Side-chain swaps in a minibinder against Campylobacter methylated-DNA--protein-cysteine methyltransferase

The target was methylated-DNA--protein-cysteine methyltransferase from Campylobacter.

Target sequence: METVYLKMPFCILEIKGDEMGICEINFVKEYRKSEFKNQNLKLCLSELEEYFKGNLKEFKTKIYIKGTKFQQDVYKALLEIPYGQICSYKDIATKIGKVKACRAVGSANAKNSIPIIIPCHRVVGKNGFGGYSGGDGTNGLEIKRFLLSLEGVDVSKFK

Starting binder sequence: SLEEKIKEFEKKIEEISEEDYEAKLFLQTALAIIKKGAVEEAKKLLEEMEKKAKEADDFLKKFYEAMIELLKEMIKERQ

Co-folded model of the target and the binder:
């Protein structure tokens, strides 16, 4: 398991991975210089850079999804949401065959350990953005709004 | 035009060396936001860009100041 840090324009990412793939991306306050040799981390860093430049629409980074069966079903459904598109928590619940599980989908979405690559930011509530688990929780919605805007989503309709 | 100014800025940004990679990436991200027409994100970028310009050396400061003008122009055209 190797840990690397990537300083992005509005956040610092802590990225963890091994030969099985990337398993964690965390929004952190402190950058730490790191040395690494893992090829999954090399690709991940390159793709995140291109994503933030607006040049990348699909990640090829290998990821390793952890969690309960329900959580894994949610994250696999999230991965099917195309760049620049959004869907509702209800859409995800329906897609995984658990139409009454919208609150549980929201909880699983908030616990996503690989944000950006697993696009939890592309899921919104009926009456607004919903939540986003980033930083200390006070700037998470700003990050979500930024990611959607970078992808070309019209965020003005989300008050 | 704003499009012509963006293309000119893209050429100049290549003068920024790998040693200033973080500044270059920040400026490239701002260009992406301008191209997407994301006015509210551009306003937030403007505030951050002004802070960076105050702390930058003379070389980077000129890029931040040029970006500030691009952000202001895009915001005015889209309001």

All structures and binding effects described here were predicted by computation, and none was measured in an experiment.

The first variant made the swap L25->A in helix 2 of the binder, and it was computed to be strongly unfavorable. The leucine had rested against the target's M8 and K53, whereas with alanine the binder could not be placed reliably. A lone methyl group probably left too much of that space empty. The starting sequence remained the working design.

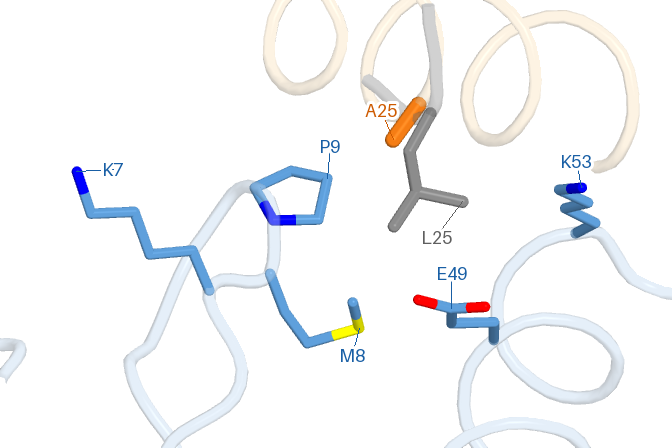
Binder swap L25->A, with the old side chain in gray, the new one in orange and target residues K7, M8, P9, E49 and K53 in blue. These views use one predicted model apiece and draw its polar contacts as dashes; the text goes by what most predictions agree on, which may be fewer bonds.

In helix 3, E48->M was computed to be favorable. The glutamate had made no lasting contact, but methionine lay against the target's P9 and F10, nonpolar loop residues that plausibly suited a flexible, uncharged partner. Elsewhere, binder E40 reached target R145, and binder K44 formed a salt bridge with target E142. This variant became the working design.

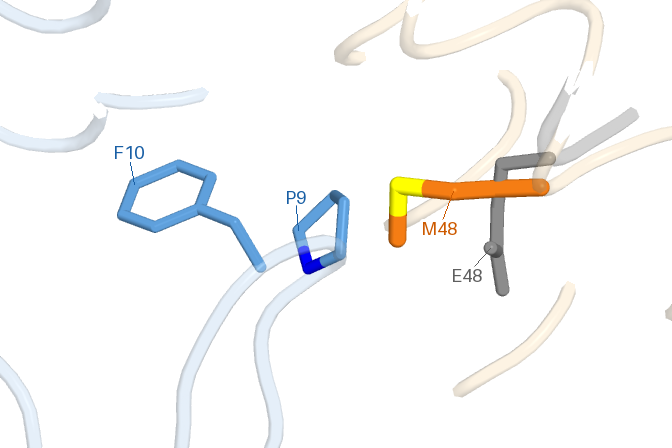
Binder swap E48->M beside target P9 and F10.

The swap F26->M, in helix 2, came out neutral in the computation. Both side chains leaned on the target's P9, suggesting that this contact did not require an aromatic ring. Binder E40 lost touch with target R145 at no evident cost, and F26 was kept.

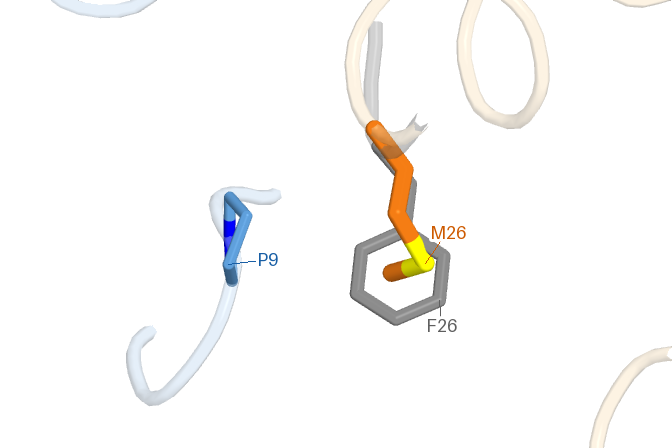
Binder swap F26->M beside target P9.

The next variant combined E41->M in helix 3 with D57->N in a loop, and the pair was computed to be favorable. E41 had lain against the target's R145, F146 and S149, with a salt bridge to the arginine and a hydrogen bond to the serine. Methionine gave up those polar bonds, kept the same neighbors and added target F10. Binder I33 also gained target S149, while binder E40 left target R145.

Position 57 had no stable contact before or after. Better nonpolar packing at 41 was therefore the likelier explanation, although neither swap was tested alone. Both entered the working design.

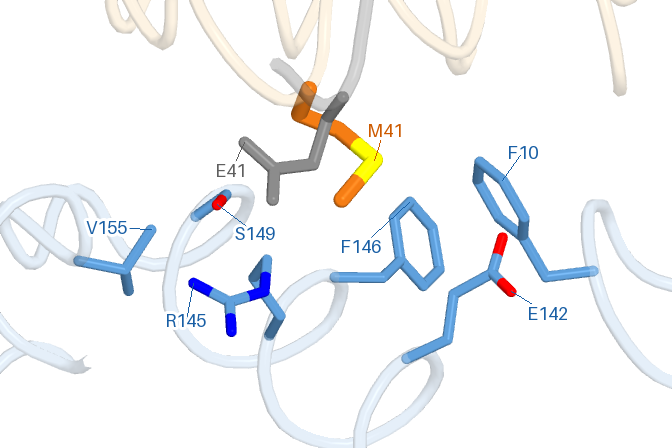
Binder swap E41->M among target F10, E142, R145, F146, S149 and V155.

At the same helix 3 position, M41->L was computed to be highly unfavorable. Leucine held on to the target's F10 and F146 but lost R145 and S149, and binder I33 lost that serine too. Being nonpolar was evidently not enough: the longer, unbranched methionine seemed better able to span this patch, and it stayed.

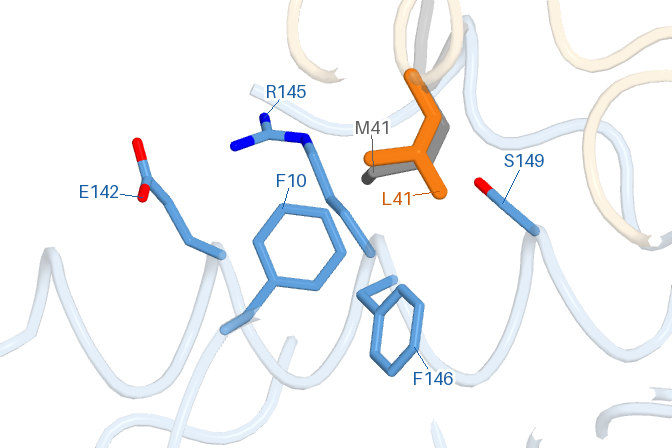
Binder swap M41->L among target F10, E142, R145, F146 and S149.

Back in helix 2, the computed effect of L25->N was strongly unfavorable. Where leucine had fitted against the target's M8 and K53, asparagine only grazed K53. It is close to leucine in size, but its polar amide was probably a poor match for a methionine and the hydrocarbon stem of a lysine. L25 was retained.

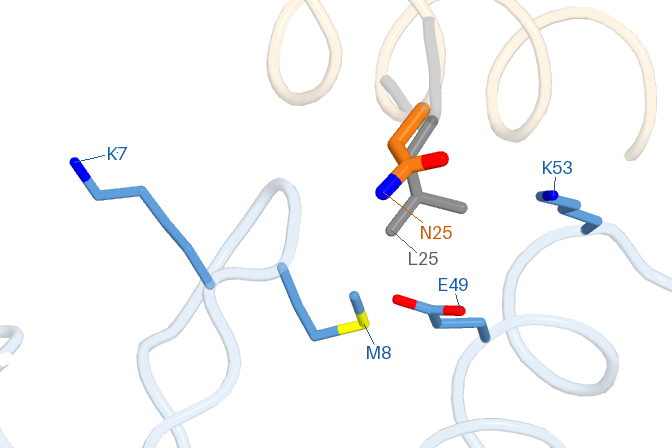
Binder swap L25->N near target K7, M8, E49 and K53.

A variant carrying K36->M, toward the end of helix 2, was computed to be very unfavorable. The lysine had rested on the target's L150, and without it no dependable arrangement of the complex emerged. Since methionine has a similar shape but no charge, the result suggested that the charged tip mattered. The working design kept K36.

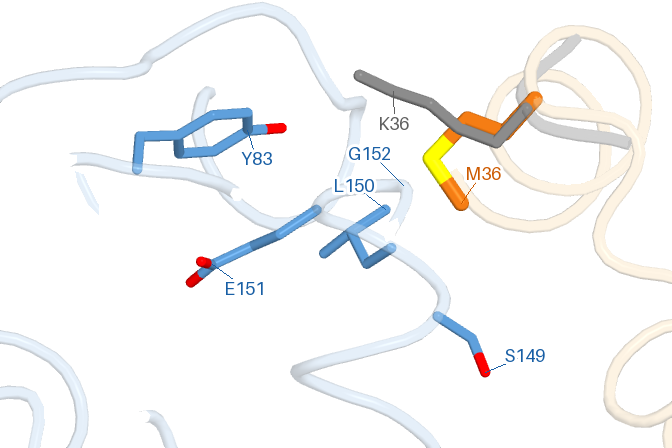
Binder swap K36->M, overlaid on the earlier design's pose, near target Y83, S149, L150, E151 and G152.

With L45->W in helix 3, the computed outcome was unfavorable. Leucine had touched only the target's F10, while tryptophan reached P9 and F146 as well. However, binder I33 lost its hold on target F146, S149 and L150. The bulky ring may have won its own contacts by pushing the neighboring helix away, and the swap was dropped.

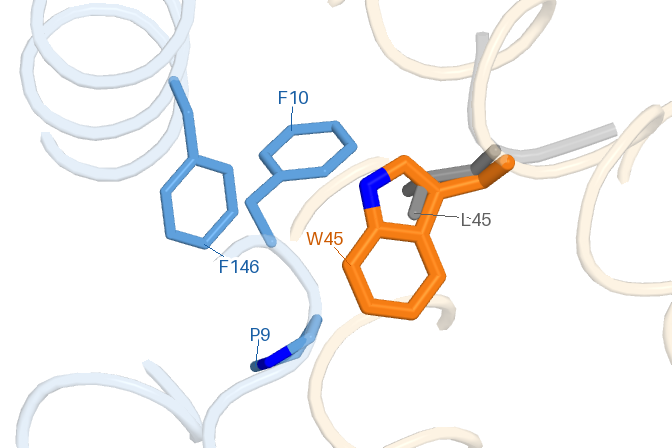
Binder swap L45->W beside target P9, F10 and F146.

The helix 2 swap K36->L was computed to be unfavorable by a wide margin. Leucine might seem a natural partner for the target's L150, which the lysine had touched, yet the binder no longer had a trustworthy placement. As with methionine, a nonpolar side chain apparently could not stand in for the charged one, and K36 stayed.

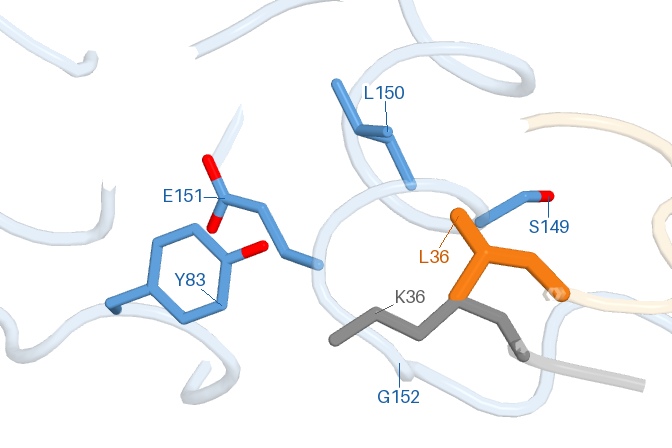
Binder swap K36->L near target Y83, S149, L150, E151 and G152.

At the other end of helix 2, Y21->H was computed to be favorable. The tyrosine had hydrogen-bonded to the target's E49 in the starting complex, but in the working design it merely brushed target Y31. Histidine restored the bond to E49, and binder L25 gained contact with that glutamate too. The smaller ring perhaps positioned its hydrogen-bond donor more comfortably. H21 was carried forward.

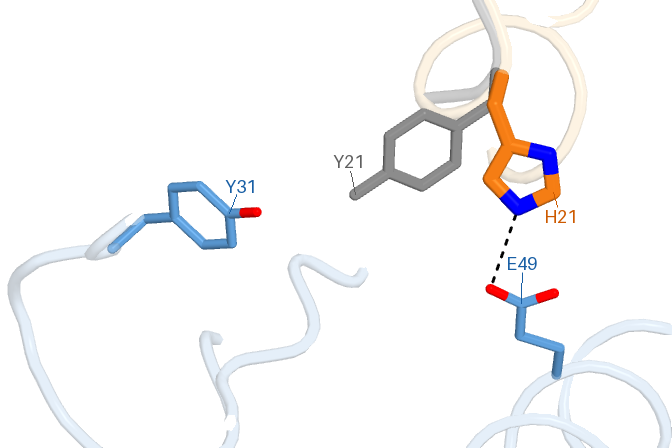
Binder swap Y21->H with target Y31 and E49.

For K36->R in helix 2, the computation showed essentially no change. In place of lysine's packing against target L150, arginine hydrogen-bonded to that residue's backbone and to target Y83, and lay against target E151 and G152. Its tolerance fitted a preference for positive charge here, though the added bonds brought no predicted advantage. The working design was left as it was.

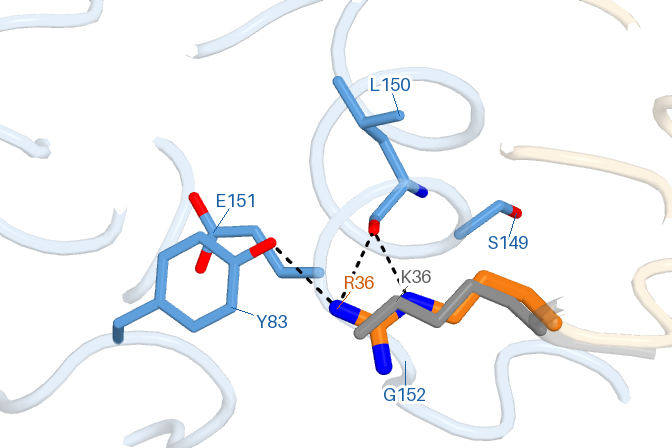
Binder swap K36->R near target Y83, S149, L150, E151 and G152.

Made together, I33->V in helix 2 and M41->K in helix 3 were computed to be strongly unfavorable. I33 had covered the target's F146, S149 and L150, and M41 its F10, R145, F146 and S149. The variant had no convincing bound position. Valine may have been too short, or lysine may have put a charge against aromatic rings and close to target R145, but the effects could not be separated. Neither swap was kept.

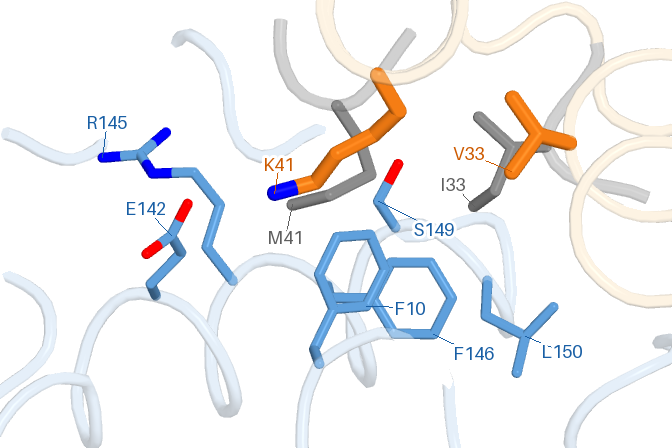
Binder swaps I33->V and M41->K among target F10, E142, R145, F146, S149 and L150.

Another helix 2 variant, K36->Y, was computed to be highly unfavorable. Tyrosine sat against the target's L150 just as lysine had, so the contacts did not explain the result. It did match the pattern at this position, where each uncharged replacement had fared far worse and arginine had been tolerated. Lysine again remained.

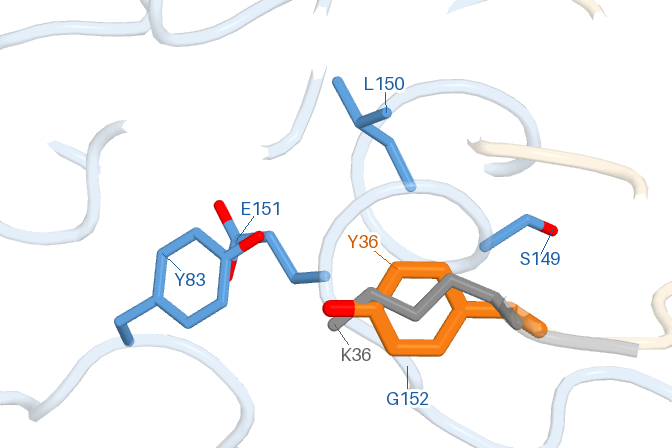
Binder swap K36->Y near target Y83, S149, L150, E151 and G152.

In helix 4, M74->L was computed to be neutral. Neither residue engaged the target in any steady way, and trading one nonpolar side chain for another away from the interface presumably disturbed little. The working design kept M74.

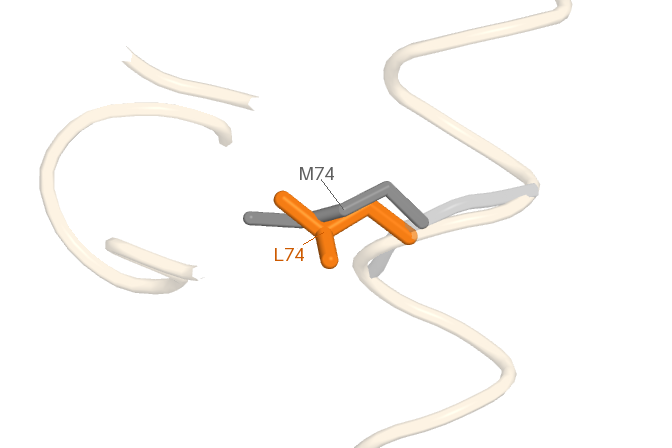
Binder swap M74->L, with no target residue close enough to be drawn.

The swap K52->F, in the binder's helix 3, was computed to be favorable. Neither lysine nor phenylalanine made a persistent contact with the target, so the interface offered no explanation. An effect on the binder's own packing was possible, but only as a guess. The swap joined the working design.

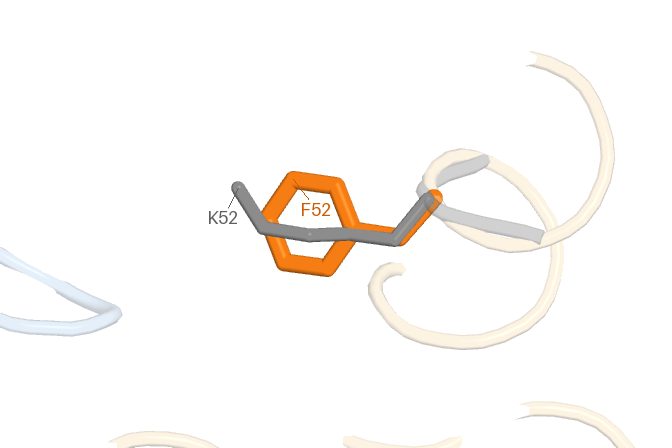
Binder swap K52->F, with no target residue near enough to be shown.

In helix 2, L25->V gave a strongly unfavorable computed result. Leucine had been nestled among the target's M8, E49 and K53, whereas valine reached only K53. Valine is nonpolar too, but it is shorter and branches next to the backbone. Together with the alanine and asparagine variants, this suggested a need for both reach and nonpolar character. L25 stayed.

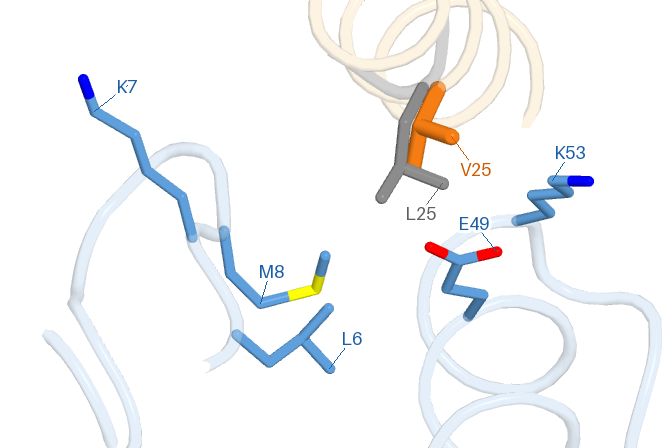
Binder swap L25->V near target L6, K7, M8, E49 and K53.

The best design overall carried Y21->H, E41->M, E48->M, K52->F and D57->N. It was computed to be far more favorable than the start, and its interface was predicted with confidence.

Final binder sequence: SLEEKIKEFEKKIEEISEEDHEAKLFLQTALAIIKKGAVEMAKKLLEMMEKFAKEANDFLKKFYEAMIELLKEMIKERQ

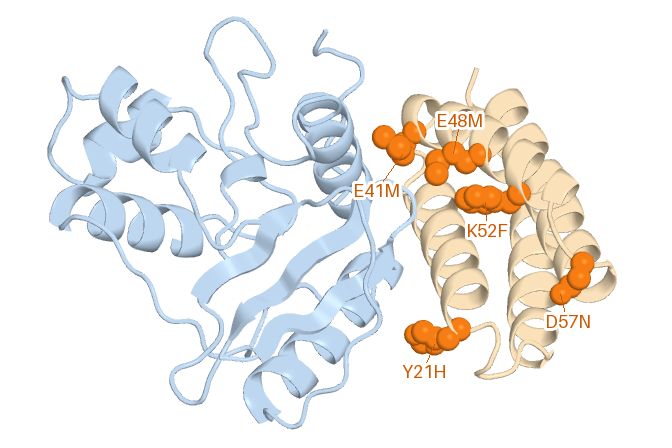
The whole final complex, with the target in pale blue, the binder in pale orange and the side chains that differ from the start as orange spheres.

Taken together, the predictions favored a largely nonpolar face on binder helices 2 and 3. Methionines at 41 and 48, with F26, T29, I33 and L45, covered the target patch formed by P9, F10, F146 and L150, and binder T29 also hydrogen-bonded to the backbone of the target's F52. Binder position 25 did best with leucine, reaching target M8, E49 and K53, while position 26 accepted phenylalanine or methionine. At the edges, the predictions favored histidine at 21, bonded to target E49, and a long, positively charged residue at 36, next to target L150. They also favored phenylalanine at binder position 52, without a steady contact to account for it.

The changes to avoid, by the same predictions, were smaller or polar residues at 25, uncharged residues at 36, leucine in place of methionine at 41, tryptophan at 45, and valine at 33 combined with lysine at 41. Added contacts alone did not ensure a predicted gain: the favored side chains appeared to be those that reached their partners without displacing their neighbors.